This site on the SufBD protein from Bacillota poses a problem of mixed chemistry. Its helices and loops carry hydrophobic side chains among lysines and other polar groups, so a binder has to cover the former without leaving the latter buried and unpaired.

Target sequence: MDRLSDMLDSDNSYIRTRRLTLLAYNAKWDKDYKIDEVIDKYLKHITDVKLITARQCIKLLPIIAKHKPELKSDILSKLHKADISIYEDSMQSLVYKDIQKSLKVIQKS

Starting nanobody (VHH): QVQLVESGGGLVQAGGSLRLSCAASGSVSGIYIMGWYRQAPGKQRELVAVIRNSKYPFYADSVEGRSTISSDNAKNTVYLQLSSLKPEDTAVYYCNAVSPGYRGYYDSNDYWGQGTQVTVSS

Predicted starting complex, target first:
Amino acid sequence: MDRLSDMLDSDNSYIRTRRLTLLAYNAKWDKDYKIDEVIDKYLKHITDVKLITARQCIKLLPIIAKHKPELKSDILSKLHKADISIYEDSMQSLVYKDIQKSLKVIQKS
Amino acid sequence: QVQLVESGGGLVQAGGSLRLSCAASGSVSGIYIMGWYRQAPGKQRELVAVIRNSKYPFYADSVEGRSTISSDNAKNTVYLQLSSLKPEDTAVYYCNAVSPGYRGYYDSNDYWGQGTQVTVSS
């Protein structure tokens, strides 16, 4: 049986991306604190091996921070400290811009 | 172990400029973020500016447009140029360096300098 937590560890990046998206869009209804339980697994995808998955994770984090203010500090810390040197130079600029945008949105919320 | 040495603080008139320097020594090969935080009396330490991988800066809103962070890769040194200084910029400025932690690629260690006082008078 698939669980949202187990889908985050999938070898299939499409499954990982879909799961990240579902968790974020369900953040305002997360009364059972399911996101809080898996936040460490979620935040690993800021530097996901697949660029598209990493960029989606970064772009979704403001939604989670808005509805889960107790996670805001952890989210900001991981975004600030993400090591993007794992990507090619041209890809680093894309990830950097995504990180910068998400940080600005989260800090204003 | 990483040691951070700040310089360039001091007394400056409002509207003036100054340049902070921070040199890292010791186990520096893993450092991928360097930058500056500040703490005014009675306030929490806050981010001012950081530079990621010697290439990608991030600025707090309070200093964006009037500050520039840069690095000298050969010397493991980061510089912060502040201009149009205001009395509210008065604080102790702390150099920060970040290296990978032992728990893998999303973990990190922070290193801090002793701080350098910046005082902006009217």
């Amino acid at each position: 049986m698939d669980r949202l937590s187990d889908m985050l560890d999938s070898d299939n990046s499409y499954i990982r991306t879909r799961r990240l998206t579902l968790l974020a869009y369900n953040a305002k209804w997360d009364k059972d604190y399911k996101i809080d339980e898996v936040i460490d697994k979620y935040l690993k995808h800021i530097t996901d091996v697949k660029l598209i998955t990493a960029r989606q994770c970064i772009k979704l984090l403001p939604i989670i921070a808005k509805h889960k203010p107790e996670l805001k500090s952890d989210i900001l810390s991981k975004l600030h400290k993400a090591d993007i040197s794992i990507y090619e130079d041209s890809m680093q600029s894309l990830v950097y811009k995504d990180i910068q945008k998400s940080l600005k949105v989260i800090q204003k919320s | 172990q990483v040691q951070l040495v700040e310089s360039g603080g001091g007394l400056v008139q409002a509207g003036g400029s100054l340049r902070l320097s921070c040199a890292a020594s010791g186990s520096v090969s893993g450092i991928y973020i360097m930058g500056w935080y500040r703490q005014a009396p009675g306030k929490q330490r806050e981010l001012v500016a950081v530079i990621r991988n010697s290439k990608y800066p991030f600025y707090a809103d309070s200093v964006e447009g009037r500050s520039t962070i840069s690095s000298d890769n050969a010397k493991n040194t980061v510089y912060l140029q502040l201009s149009s200084l205001k009395p509210e910029d008065t604080a102790v400025y702390y150099c920060n360096a970040v290296s990978p932690g032992y728990r893998g690629y999303y973990d990190s260690n922070d290193y801090w300098g002793q701080g350098t006082q910046v005082t902006v008078s009217s």

Numbering runs sequentially along each chain, not by an antibody scheme. All structures and outcomes here are computed predictions, and none is measured.

## Round 1: Y32->H + F58->Y

In CDR1, Y32 contacts target K81 and D83 and hydrogen-bonds to the K81 backbone. In CDR2, F58 lies against target H80, Q100, L103 and K104. The modelled interface deteriorates sharply, leaving no reliable placement. Either substitution could be responsible.

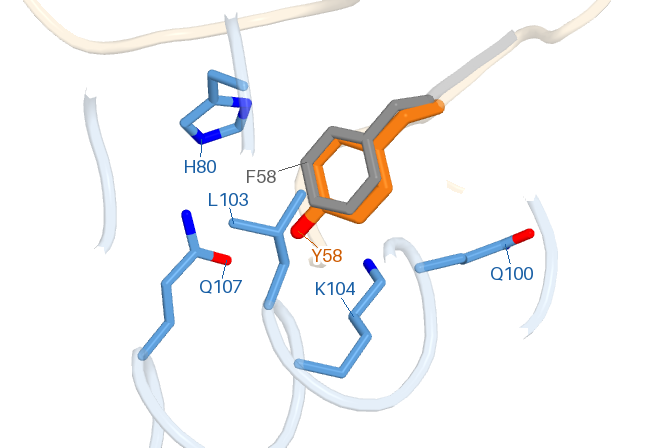
F58->Y is overlaid on the earlier pose, old side chain gray and new orange, with target H80, Q100, L103, K104 and Q107 in blue. The close-ups each come from a single predicted structure, whose polar contacts are dashed; the text goes by what most predictions agree on, which may be fewer bonds.

## Round 2: F58->Y + S108->Y

The same F58 substitution is paired with one at CDR3's S108, which grazes target K81. The variant scores far below the starting design and has no dependable pose. Suspicion falls on the shared tyrosine at 58.

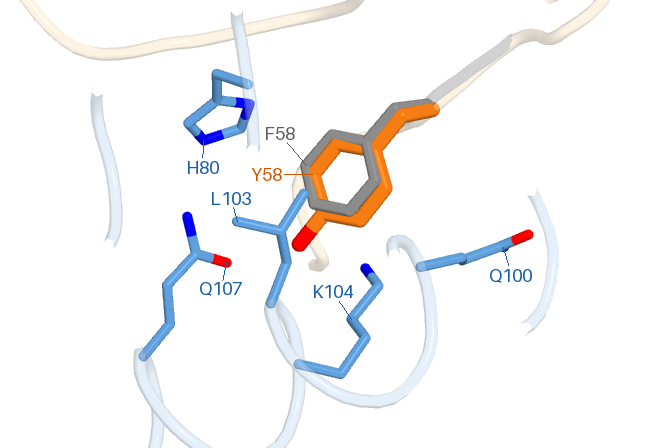
F58->Y is overlaid on the earlier pose near target Q100, L103 and K104.

## Round 3: Y32->H + R52->W

Y32 sits against target K81 and D83. CDR2's R52 hydrogen-bonds to the target backbone at L79, H80 and A82 and touches I84 and I99. The predicted effect is positive, and this becomes the working design.

W52 keeps the A82 bond and contacts target H80, I84, Y96 and I99. H32 shifts to target S85, and binder N53 gains a hydrogen bond to target Q92. The indole plausibly suits this partly hydrophobic patch, though neither substitution is tested alone.

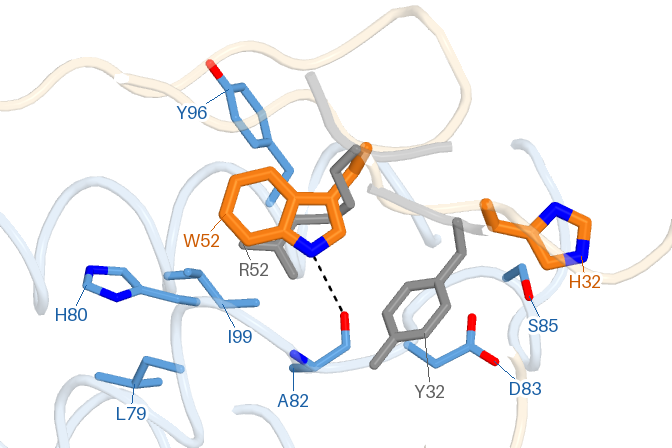
R52->W and Y32->H appear with target H80, A82, S85, Y96 and I99.

## Round 4: I33->E

I33 in CDR1 rests against target K81 and D83. The variant scores far below the working design and cannot be placed with confidence. A carboxylate here may be repelled by D83 and nearby backbone carbonyls.

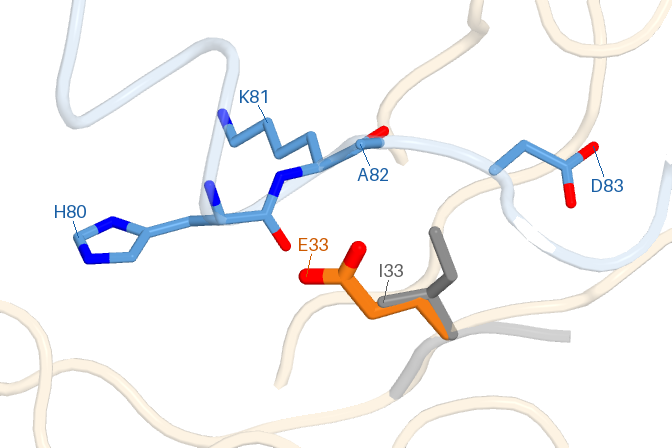
I33->E is overlaid on the earlier pose beside target H80, K81, A82 and D83.

## Round 5: Y105->R

CDR3's Y105 leans on target K44. The predicted effect is neutral, so tyrosine stays. Arginine finds no lasting partner, suggesting that this contact contributes little.

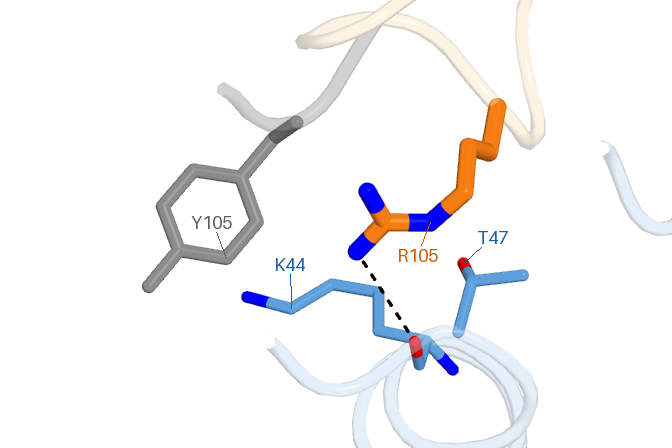
Y105->R is shown near target K44 and T47, with the old binder overlaid on the new pose.

## Round 6: Y59->F

Y59 in CDR2 hydrogen-bonds through its backbone to target K104. The variant scores about level and is not kept. F59 only brushes K104, so both that bond and the hydroxyl seem dispensable.

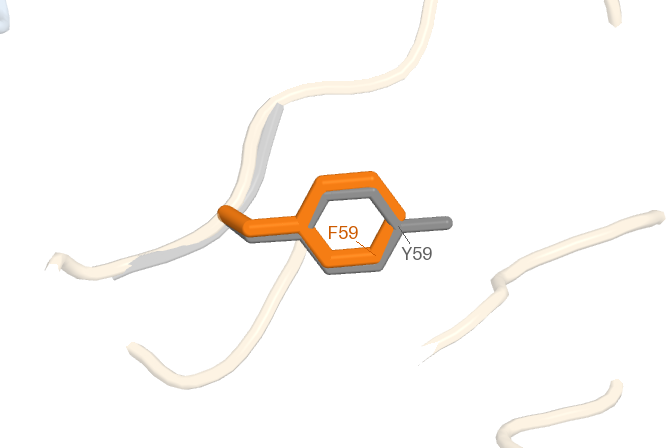
Y59->F is shown with no target residue close enough to draw.

## Round 7: F58->G + Y59->D

F58 covers target Q100, L103, K104 and Q107, next to Y59's backbone bond. The predicted effect is strongly negative, with no trustworthy pose. Losing the ring is a likely cause, although glycine's flexibility or the new charge could also disturb CDR2.

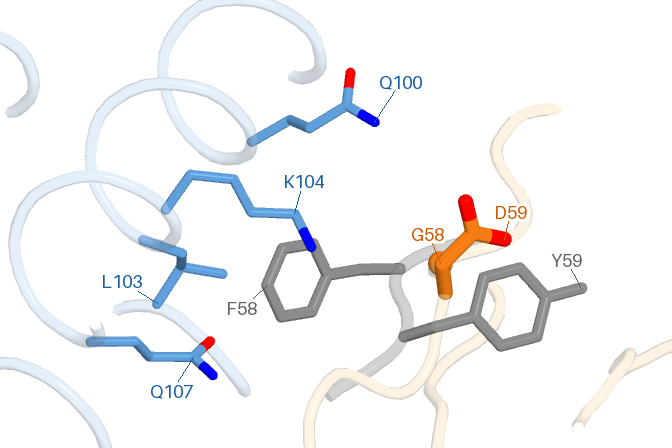
F58->G and Y59->D are overlaid on the earlier pose by target Q100, L103, K104 and Q107.

## Round 8: N53->D + F58->Y

CDR2's N53 hydrogen-bonds to target Q92, while F58 lies along the helix bearing target L103. The modelled interface deteriorates severely, and placement is uncertain. Every variant with Y58 fares this way, perhaps because its hydroxyl is hard to accommodate, but each carries another substitution too.

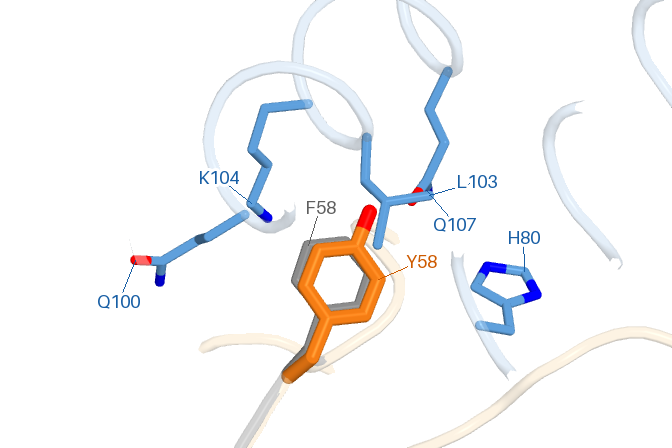
F58->Y is overlaid on the earlier pose beside target H80, L103 and Q107.

## Round 9: V50->F + S108->Q

V50 in CDR2 just reaches target H80, and S108 has no stable contact. The pair scores below the working design.

F50 and binder Y37 now engage target H80, and Q108 meets target K81. However, binder H32, I33 and L47 lose their respective contacts with target S85, D83 and H80. The added bulk may shift the binder, trading old contacts for new.

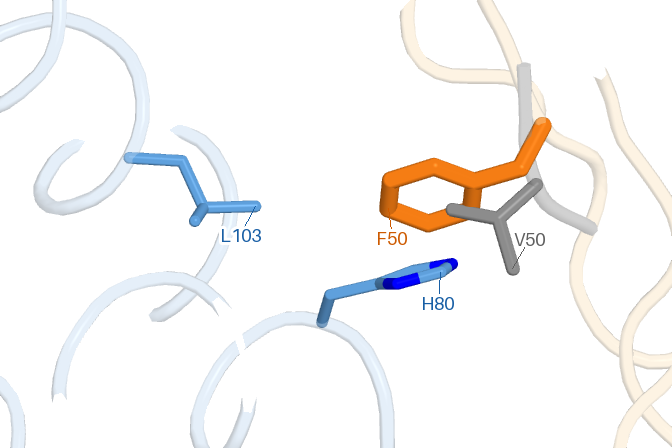
V50->F appears with target H80 and L103.

## Round 10: W52->Q + Y59->D

W52 nestles among target H80, I84, Y96 and I99, and Y59's backbone bonds to target K104. The variant scores far lower, without a credible pose. Glutamine probably cannot replace the indole's broad surface, though D59, also present in round 7, may contribute.

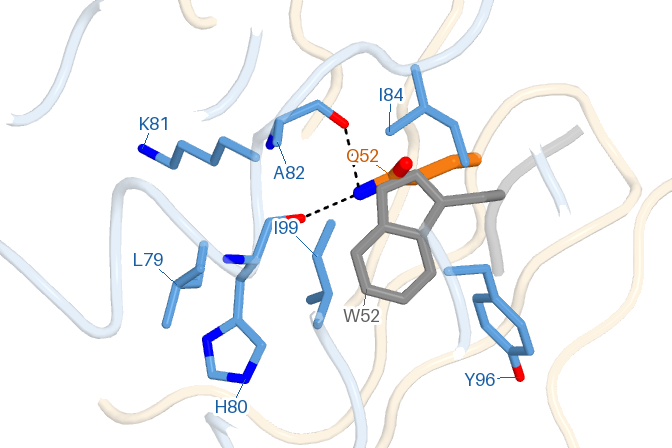
W52->Q appears with target H80, A82, I84, Y96 and I99.

## Round 11: S108->Y

S108 still lacks a steady partner on the target. The modelled interface improves, and Y108 joins the working design.

Its ring lies against target K78 and K81, probably using the hydrocarbon stretches of lysines that serine is too short to cover. This further implicates Y58 in round 2, although that background differs.

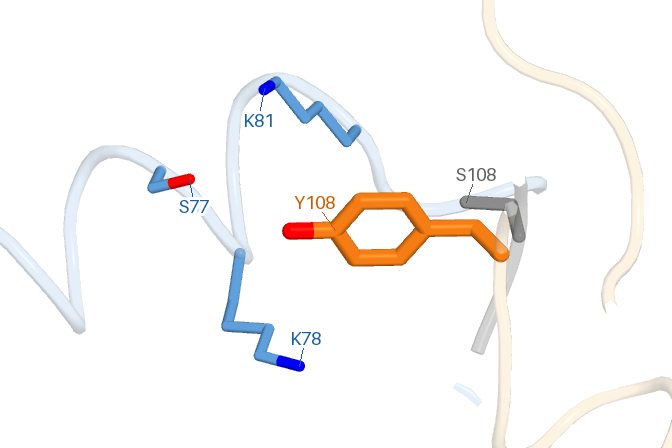
S108->Y appears with target S77, K78 and K81.

## Round 12: W52->L

W52 spans target H80, I84, Y96 and I99 and bonds to the A82 backbone. The predicted effect is large and negative. Leucine only skims target H80, A82 and I84, and binder F58 loses target K104 and Q107. Hydrophobicity alone seems insufficient without tryptophan's reach and hydrogen-bond donor.

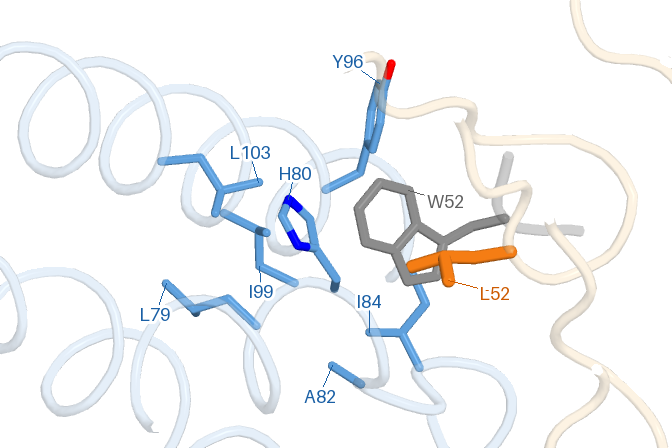
W52->L appears with target H80, A82, I84, Y96 and I99.

## Round 13: Y105->N + D110->P

Y105 now touches target V49 and I86, and its backbone bonds to target T47. D110, also in CDR3, forms a salt bridge with target K81. The modelled interface deteriorates greatly, and no convincing pose emerges. Proline removes the charge and may distort the loop, but its effect cannot be separated from that of N105.

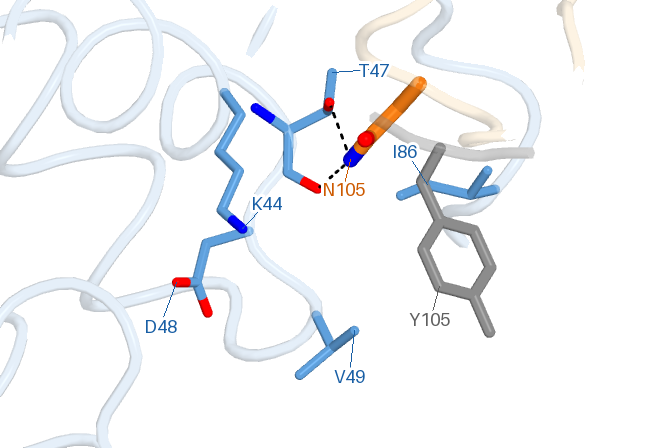
Y105->N appears with target K44, T47, V49 and I86.

## Round 14: H32->T

H32 rests on target S85. The modelled interface holds about steady, and histidine stays. Threonine contacts and hydrogen-bonds to target D83 while binder I33 loses touch with it, apparently an even exchange.

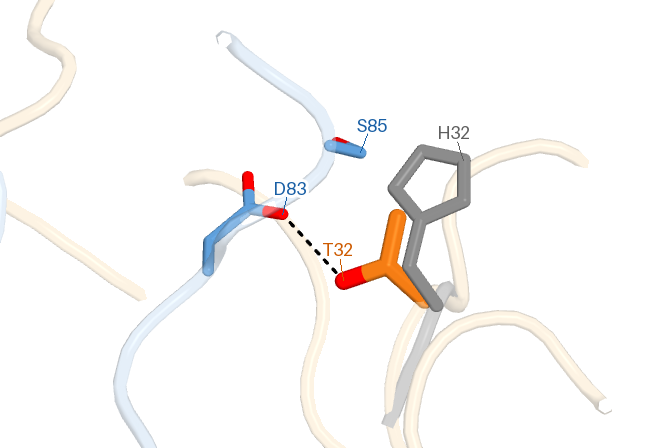
H32->T appears with target D83 and S85.

## Round 15: I33->T

I33 contacts target K81, A82 and D83. The variant scores above the working design and replaces it.

T33 hydrogen-bonds to the target's A82 backbone, while W52 switches its bonding to the backbone of target L79 and H80. H32 moves from target S85 to D83. A small, neutral donor seems to suit this loop better than isoleucine or glutamate.

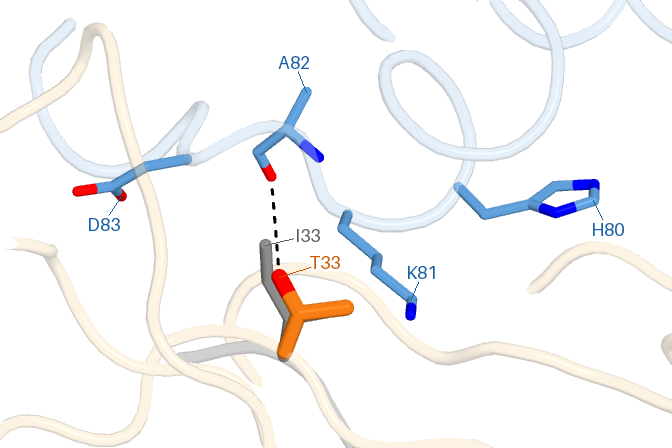
I33->T appears with target H80, K81, A82 and D83.

## Round 16: N53->W + Y56->K

N53 touches target S85 and bonds to Q92, while its CDR2 neighbor Y56 covers target I84, Q92, S93 and Y96. The predicted effect is strongly negative, leaving the pose unresolved. Crowding at 53, lost aromatic packing at 56, or both could explain it.

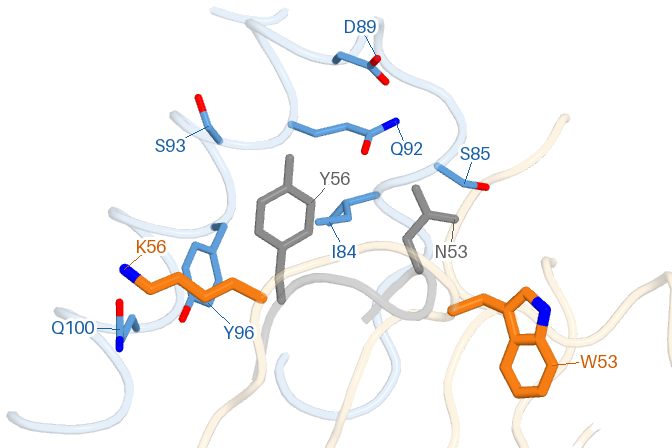
N53->W and Y56->K are overlaid on the earlier pose near target I84, S85, Q92 and Y96.

## Round 17: Y105->L

Y105 contacts target T47 and I86, with a bond from its backbone to T47. The variant scores about the same and is not adopted. Leucine retains only the I86 contact. As in round 5, the ring appears nonessential.

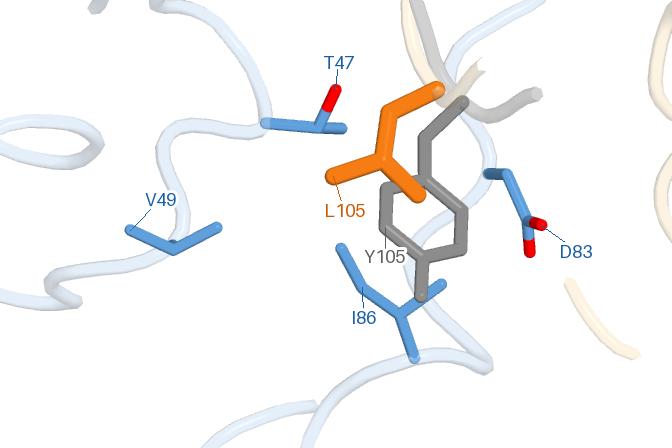
Y105->L appears with target T47, V49, D83 and I86.

## Round 18: F58->L

F58 lies across target Q100, L103, K104 and Q107. The modelled interface deteriorates sharply. Leucine reaches only Q100 and L103, binder T33 loses its bond to target A82, and W52 loses target L79 and L103. The phenyl ring may help seat the surrounding interface.

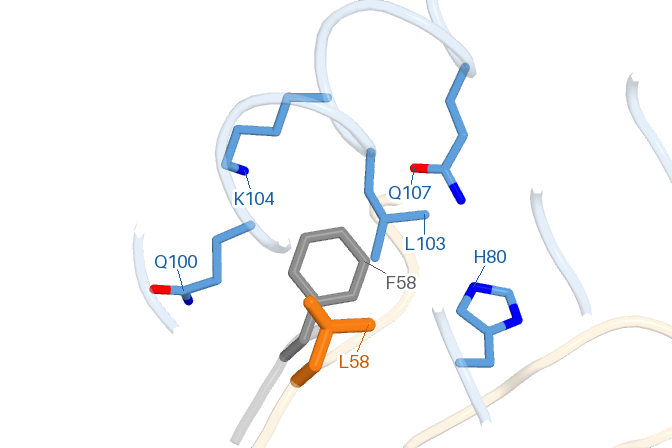
F58->L appears with target Q100, L103, K104 and Q107.

## What the target favors

The best design comes from round 15 and carries Y32->H + I33->T + R52->W + S108->Y. It scores far above the start, with a confidently predicted interface.

Final sequence: QVQLVESGGGLVQAGGSLRLSCAASGSVSGIHTMGWYRQAPGKQRELVAVIWNSKYPFYADSVEGRSTISSDNAKNTVYLQLSSLKPEDTAVYYCNAVSPGYRGYYDYNDYWGQGTQVTVSS

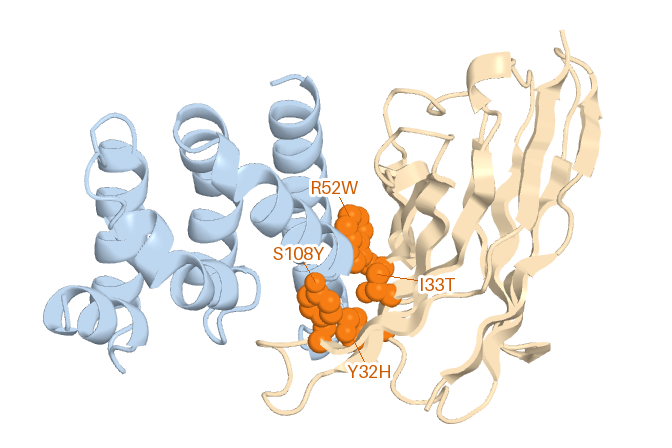
The final complex shows the target in pale blue and the binder in pale orange, with side chains changed from the start as orange spheres.

The predictions favor an aromatic CDR2 core: tryptophan at 52 against target H80, I84, Y96 and I99, and phenylalanine at 58 along the helix from target Q100 to Q107. Binder N53 and Y56 extend this surface around target Q92, though their separate contributions are untested.

Around that core, they favor a small, neutral hydrogen-bond donor at 33 and tyrosine at 108 against target K78 and K81, with D110 retaining its salt bridge to K81. Binder positions 32, 59 and 105 tolerate the single substitutions tried.

They disfavor leucine at 52 or 58 and glutamate at 33. On evidence from paired substitutions only, they also argue against tyrosine or glycine at 58, glutamine at 52, extra bulk at 50 or 53, lysine at 56, aspartate at 59 and proline at 110.